Client: The target is a (2Fe-2S) ferredoxin domain-containing protein from Granulibacter bethesdensis.

Target sequence: MADTPIKSVSTPWHDVLLICAKCNKKLKKRGFGKNARDSLSTALKNGLRQLGLRRTIRVAETGCFGVCPKKAICALRTGMAETILVIPAKTETVAILGRMELLPVPCVLPDEQD

Starting minibinder: SGEFDRLFRELLNARPSEIQYLTYHFAFQMPDTEETVAGFESVLAKMKAEAGDTPKGQEIIRVLEYMIANKKEIVAEEAAAN

Computed backbone of the complex, before any changes:
Amino acid sequence: MADTPIKSVSTPWHDVLLICAKCNKKLKKRGFGKNARDSLSTALKNGLRQLGLRRTIRVAETGCFGVCPKKAICALRTGMAETILVIPAKTETVAILGRMELLPVPCVLPDEQD
Amino acid sequence: SGEFDRLFRELLNARPSEIQYLTYHFAFQMPDTEETVAGFESVLAKMKAEAGDTPKGQEIIRVLEYMIANKKEIVAEEAAAN
């Protein structure tokens, strides 16, 4: 009985976006999305849906990262966990997803030519 | 409709690295409705007609098709939920 085995369950997740719950509460779960009325969690979930990534990229809240910024939320993508993003309120959702490298892979065309 | 005409021109003038950002910046501002899908499909059709023979135009078309497909799924899901 004391040695119940650790089991596993498969998920489709490639990565997780972790949002500091304390920062989110300080912003009253607002400051993002259209007209800054959404929580960061809601804005990211909506953006991931439109990118076709909602099934494979999970959004979750987590404990404090210890950064404690003003008028901003700490978040990170677990595949890039060496970097905590300090995301100011009112940052556009597309910009946040771009910093997390979640916009679809761009074409190989150069922006300028020699 | 004026907003979609602006999107068309902005995409034609964008650098290739800006195409996804501009497309999704615009898409995130629009409601998930059949009217919005129709607007994007009009931009797609015009892009195919006017720029479909260029590598840049083909990249714009690829990005639009993927985004439109996702938006259509959202619209269908919300219709089924109601």

Consultant: All structures and binding changes discussed here are computed predictions, not experimental observations.

Client: What happens with S17E and K71F? The binder's Ser17, in helix 2, hydrogen-bonds to target Asp111, and its Lys71, in helix 4, to target Gln50.

Consultant: Predicted binding is greatly reduced, and the pair is dropped. The binder has no reliable placement. Glutamate may repel Asp111, and phenylalanine cannot supply lysine's hydrogen bond, but their effects cannot be separated.

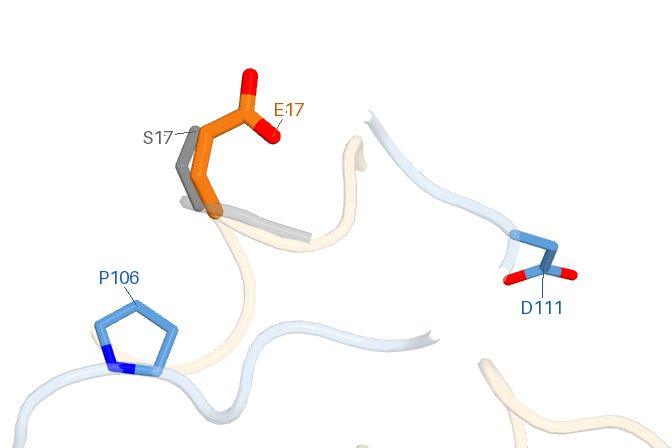
S17E near target Pro106 and Asp111, with the old side chain gray, the new one orange and target residues blue, as in all close-ups. These views use one predicted model apiece and draw its polar contacts as dashes; some don't hold up in repeat predictions, and the text doesn't count them.

Client: And I74V, where the helix 4 isoleucine lies against target Arg49 and Gln50?

Consultant: This variant is a poorer predicted binder. Valine reaches only Arg49, suggesting that isoleucine's extra carbon helps cover Gln50.

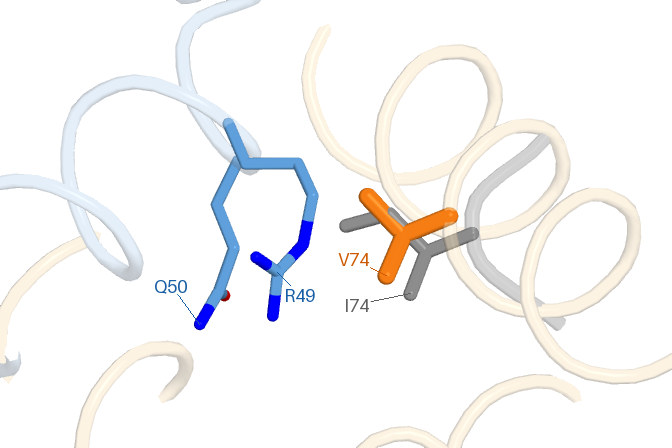
I74V beside target Arg49 and Gln50.

Client: What about R15K with P16N? The binder's loop residue Arg15 touches target Asp111, while Pro16 in helix 2 meets Leu109 and Asp111.

Consultant: Predicted binding is essentially unchanged, so the parent stays. Lysine forms a salt bridge with target Asp114. Asparagine keeps Leu109 and hydrogen-bonds with Pro110 and Asp111. Polar bonds here may merely replace bonds to water.

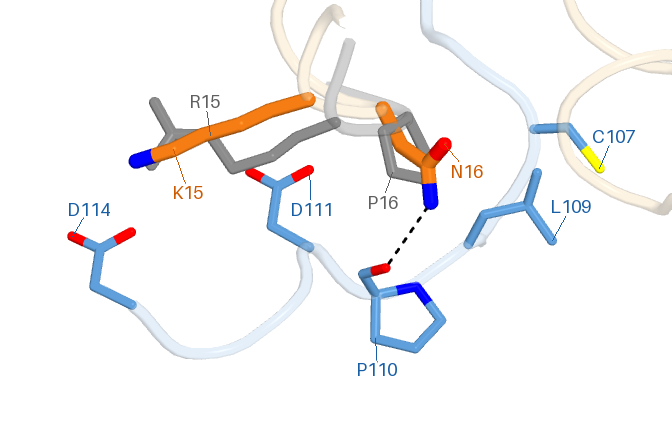
R15K and P16N with target Leu109, Pro110, Asp111 and Asp114.

Client: Glu77 in binder helix 4 makes a salt bridge with target Arg49. How does E77Q fare?

Consultant: The calculation rates it about level with the parent, and it is not kept. Glutamine makes no lasting target contact. The bridge seems dispensable, perhaps because the binder's Glu78 also pairs with Arg49.

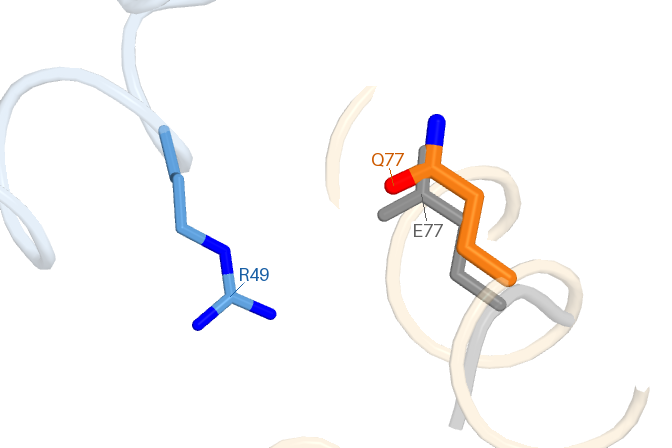
E77Q near target Arg49.

Client: Consider Y66T with K71L, both in helix 4. Tyr66 bonds to the backbone of target Leu51 and touches Pro104, and Lys71 bonds to Gln50.

Consultant: The pair is strongly disfavored by the calculation. No dependable binding arrangement emerges. Threonine probably lacks tyrosine's reach, and leucine has no polar tip. Both variants replacing Lys71 fare badly, but neither isolates it.

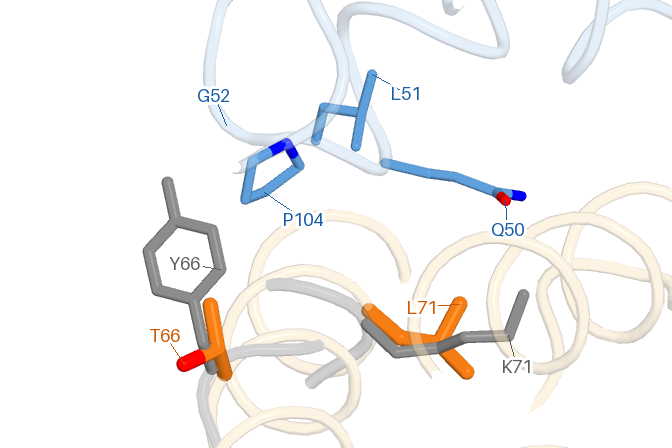
Y66T and K71L near target Gln50, Leu51 and Pro104.

Client: What does E59Y do? This helix 4 glutamate rests on target Cys107 and hydrogen-bonds to its backbone.

Consultant: It gives a better predicted binder, which becomes the parent. Tyrosine spreads over target Val105, Cys107, Val108, Leu109 and Pro110. A broad ring likely suits this largely nonpolar loop better than a charge. The binder's Tyr24 also gains contacts, while residues 15 to 17 lose some.

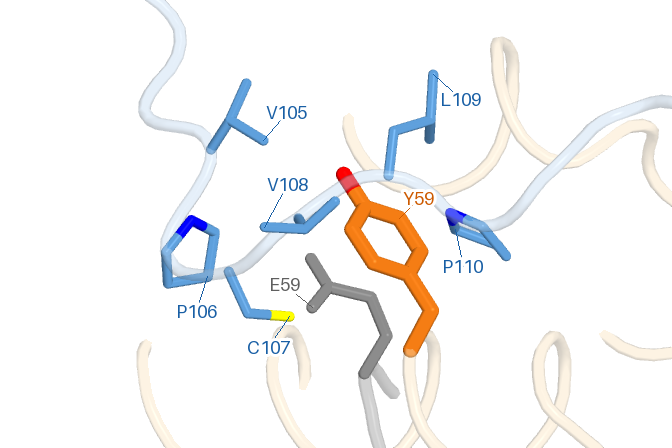
E59Y along the target loop from Val105 to Pro110.

Client: On that parent, what about I74S, replacing the isoleucine against target Arg49 and Gln50?

Consultant: Predicted binding is sharply reduced, so isoleucine stays. Serine touches only Arg49, and the binder's Asp32 trades its bond to Gln50 for a salt bridge with Arg49. A small polar group probably covers this spot poorly.

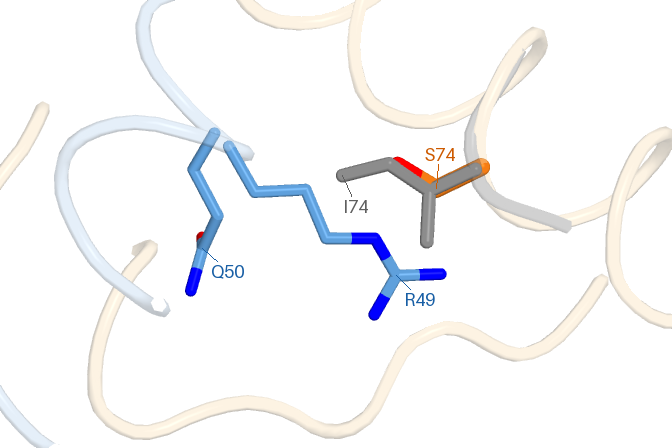
I74S with target Arg49 and Gln50.

Client: And Y24E? Tyr24 in binder helix 2 contacts target Leu51, Leu103 and Pro104, and bonds to the Pro104 backbone.

Consultant: The calculation disfavors it. Glutamate retains only Leu51, and the binder's Tyr66 stops packing against that leucine. Losing the ring and placing a charge among nonpolar residues are both plausible costs.

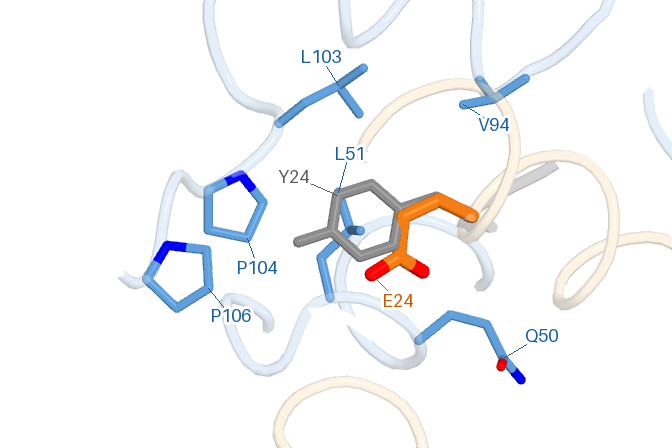
Y24E among target Leu51, Leu103 and Pro104.

Client: Pro55 in binder helix 4 only grazes target Pro110. Does P55D matter?

Consultant: Predicted binding hardly moves, and proline stays. Aspartate is just as marginal a contact, which probably explains the tolerance.

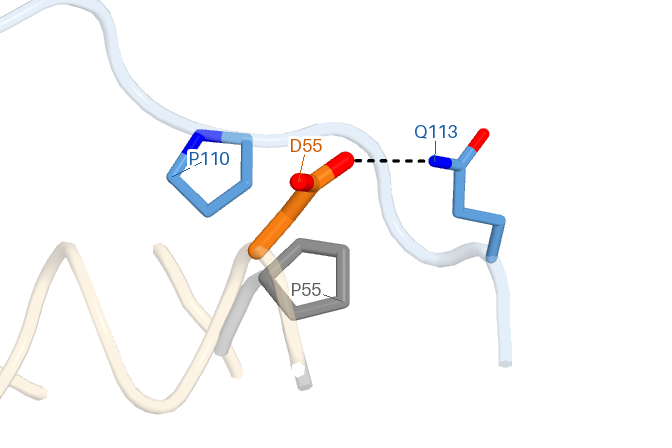
P55D near target Pro110 and Gln113.

Client: What if I74Y puts a ring where isoleucine meets target Arg49 and Gln50?

Consultant: That is a much poorer predicted binder. Tyrosine holds Arg49 but loses Gln50, as valine and serine do, and the binder's Asp32 loses its Gln50 bond. With smaller and larger residues both disfavored, isoleucine's shape seems to matter.

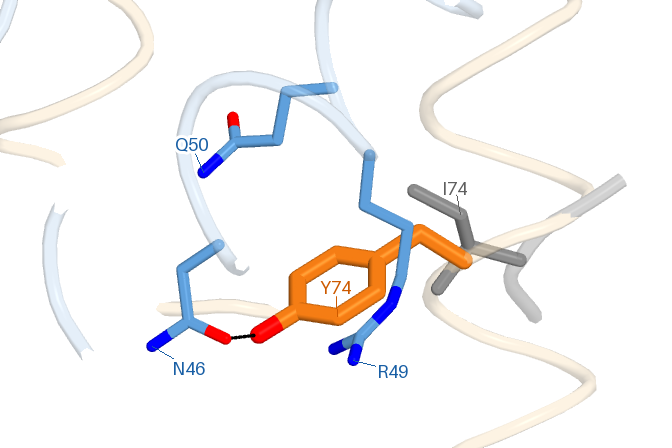
I74Y near target Asn46, Arg49 and Gln50.

Client: How about Y66M alone? The binder's tyrosine leans on target Leu51 and Pro104 and bonds to the Leu51 backbone.

Consultant: Predicted binding is reduced, so the parent stands. Methionine touches target Pro104 and Pro106 but leaves Leu51. Nonpolar bulk apparently cannot replace a ring whose hydroxyl reaches the backbone.

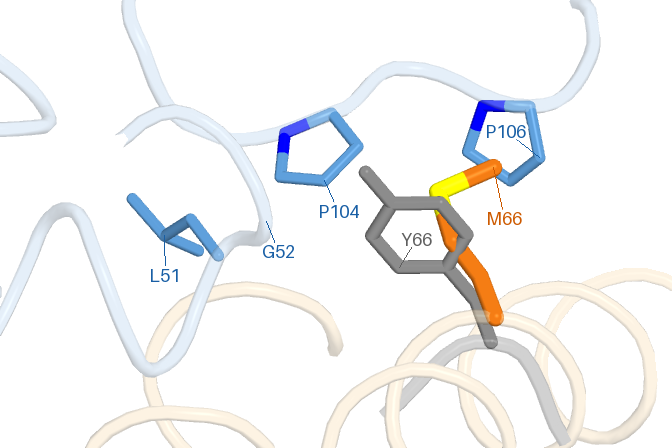
Y66M with target Leu51, Pro104 and Pro106.

Client: Take Q29N with Y59W. The backbone of Gln29 in binder helix 2 bonds to target Lys34, and Tyr59 covers much of the Val105 to Pro110 loop.

Consultant: Together they are disfavored by the calculation. Asparagine only brushes Lys34, and tryptophan contacts just Pro106 and Pro110. The larger ring may fit the loop less well, though either mutation could be responsible.

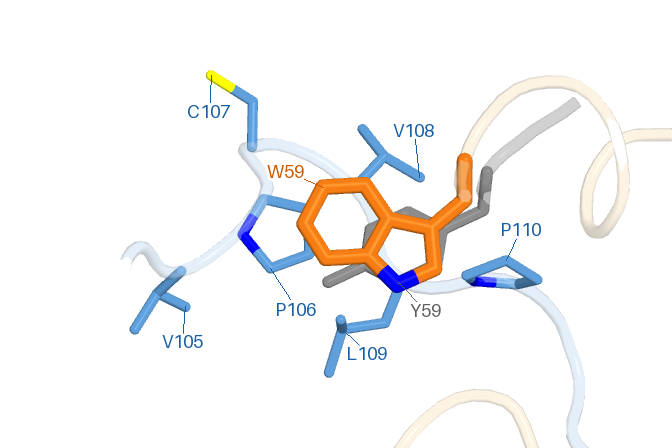
Y59W beside the target loop from Val105 to Pro110.

Client: And Y21P, where the helix 2 tyrosine sits against target Val94 and Leu103?

Consultant: The result is a poorer predicted binder. Proline keeps Leu103 but loses Val94. Lacking a backbone NH, it may also distort the helix that carries the binder's Tyr24.

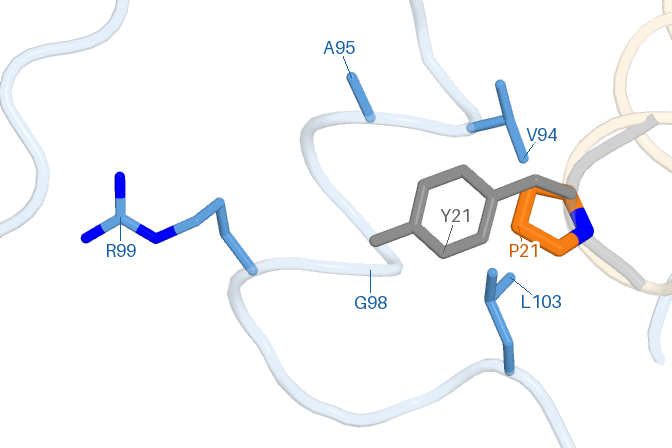
Y21P near target Val94, Ala95 and Leu103.

Client: Gly39 in binder helix 3 has no persistent target contact. What comes of G39N?

Consultant: Predicted binding is improved, and this variant becomes the parent. Asparagine makes no persistent contact either. The binder's Arg15 and Pro16 pick up contacts around target Asp111, while Tyr24 loses Leu103 and its bond to Pro104. These shifts do not clearly explain the gain, though replacing a flexible glycine might steady the helix.

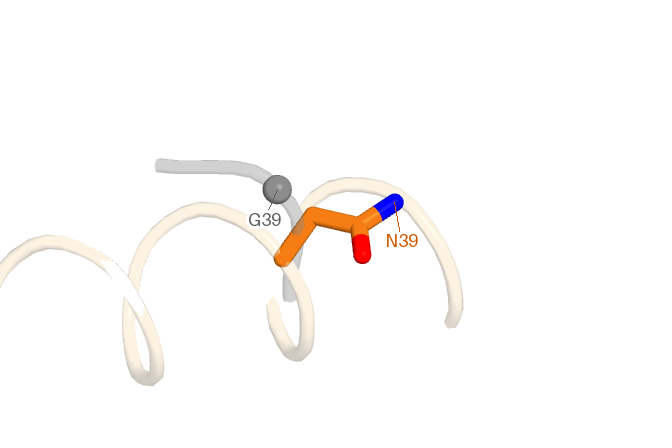
G39N, with no target residue close enough to be drawn.

Client: What about Y24F and F28M in helix 2? Tyr24 now touches target Leu51, Val94 and Pro104. Phe28 contacts Gly47, Gln50, Leu51, Thr93, Val94 and Leu97.

Consultant: The calculation favors the pair, and both are carried forward. Phe24 meets target Gln50, Leu51 and Pro104, while Met28 keeps all the old partners except Leu97. Shedding a hydroxyl and adding a flexible chain may ease packing between the target's helices, but neither mutation can be credited alone.

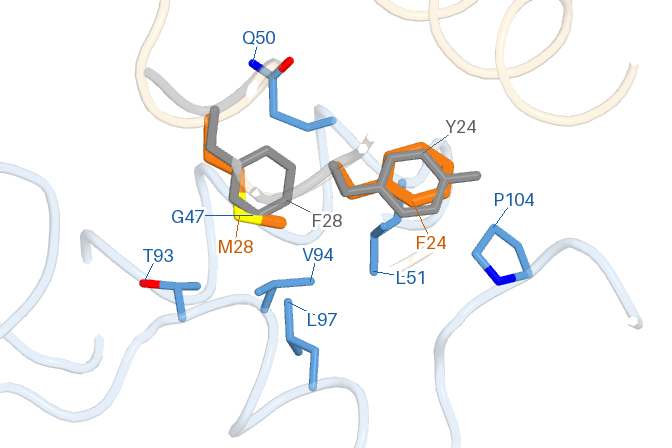
Y24F and F28M among target Gln50, Leu51, Val94 and Pro104.

Client: Gln20 in binder helix 2 touches target Leu103 and Val105 and bonds to the Val105 backbone. How does Q20Y compare?

Consultant: It is a poorer predicted binder than the parent. Tyrosine reaches target Leu51, Leu103, Pro104 and Pro106, but the backbone bond disappears, and binder residues 15 to 17 shift their contacts. The added packing seemingly cannot make up for those changes.

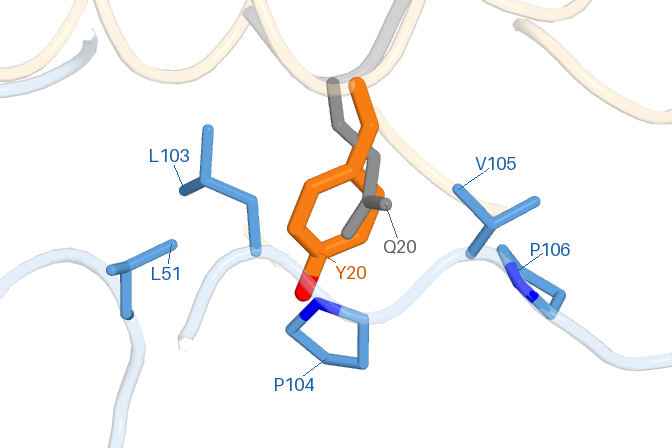
Q20Y beside target Leu51 and Leu103 through Pro106.

Client: And P55G, with the binder's proline now resting on target Leu109?

Consultant: Predicted binding stays about the same, and the parent is retained. Glycine scarcely reaches Leu109, so that contact appears to contribute little.

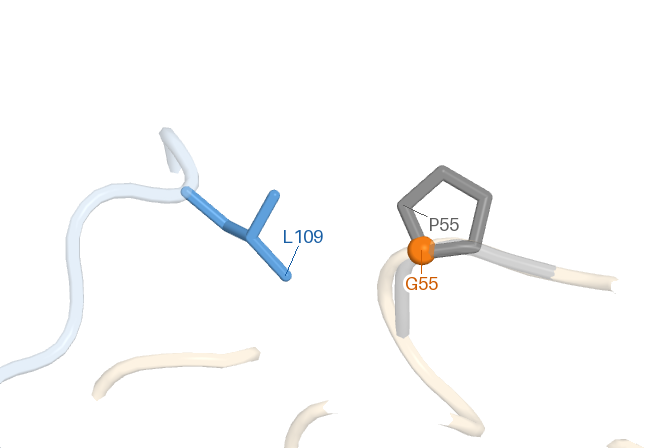
P55G near target Leu109.

Client: What does R15S do to the binder's loop arginine, which lies against target Asp111?

Consultant: The calculation shows no real preference, so arginine stays. Serine makes only a glancing contact with Asp111, suggesting that a positive charge is unnecessary here.

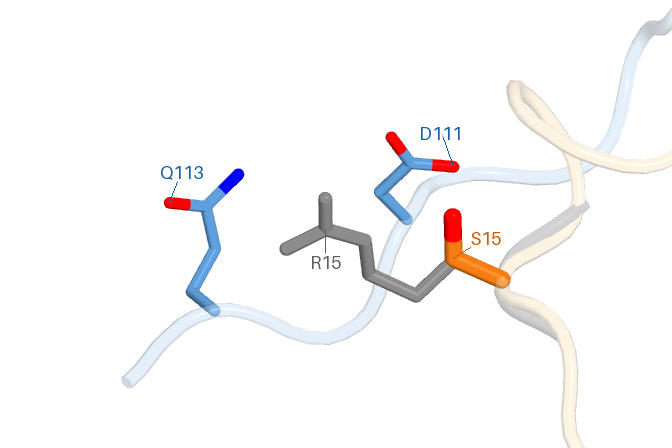
R15S near target Asp111 and Gln113.

Client: How about S17W with F24V? The binder's Ser17 hydrogen-bonds to target Asp111 through both side chain and backbone, and Phe24 touches Gln50, Leu51 and Pro104.

Consultant: Predicted binding is reduced, and neither is kept. Tryptophan only skims target Cys107 and Asp111, without those bonds. Valine contacts Leu51 and Val94 but misses Gln50 and Pro104. Either the lost bonds or the lost ring could account for it.

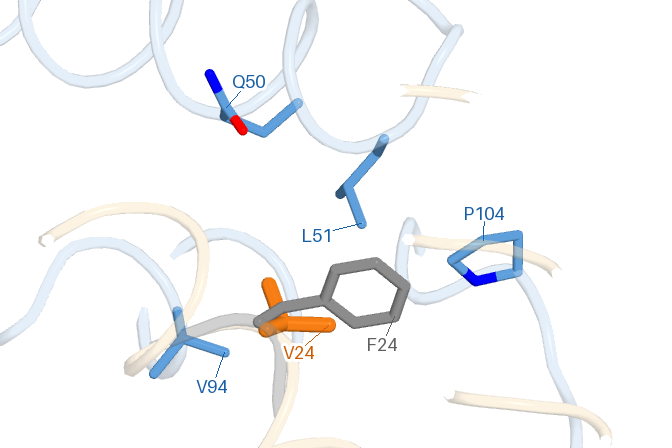
F24V among target Gln50, Leu51, Val94 and Pro104.

Client: Which design comes out best overall?

Consultant: The one carrying E59Y, G39N, Y24F and F28M. It is a far better predicted binder than the start, with a confidently modelled interface.

Final sequence: SGEFDRLFRELLNARPSEIQYLTFHFAMQMPDTEETVANFESVLAKMKAEAGDTPKGQYIIRVLEYMIANKKEIVAEEAAAN

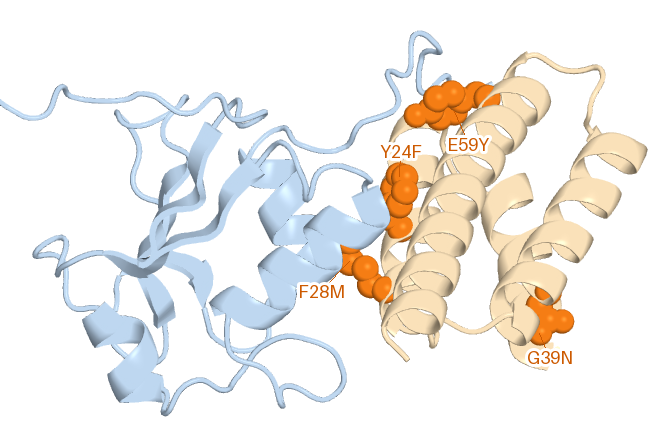
The final complex, with the target pale blue, the binder pale orange and side chains that differ from the start as orange spheres.

Client: So what does this target want from a binder?

Consultant: The predictions favor nonpolar coverage around target Leu51, Val94 and Pro104, supplied by the binder's Tyr21, Phe24 and Met28, and tyrosine at binder position 59 against the loop around Cys107. They also favor Ile74 against target Arg49 and Gln50, and Tyr66 and Gln20 bonding to the target backbone at Leu51 and Val105. Away from the interface, asparagine is preferred to glycine at 39.

The binder's Ser17 and Lys71 are prudent to keep for their hydrogen bonds, although neither is changed alone. Binder positions 15, 16, 55 and 77 tolerate the substitutions tried. The predictions argue against glutamate at 24, proline at 21, methionine at 66, tyrosine at 20, and either shrinking or enlarging Ile74.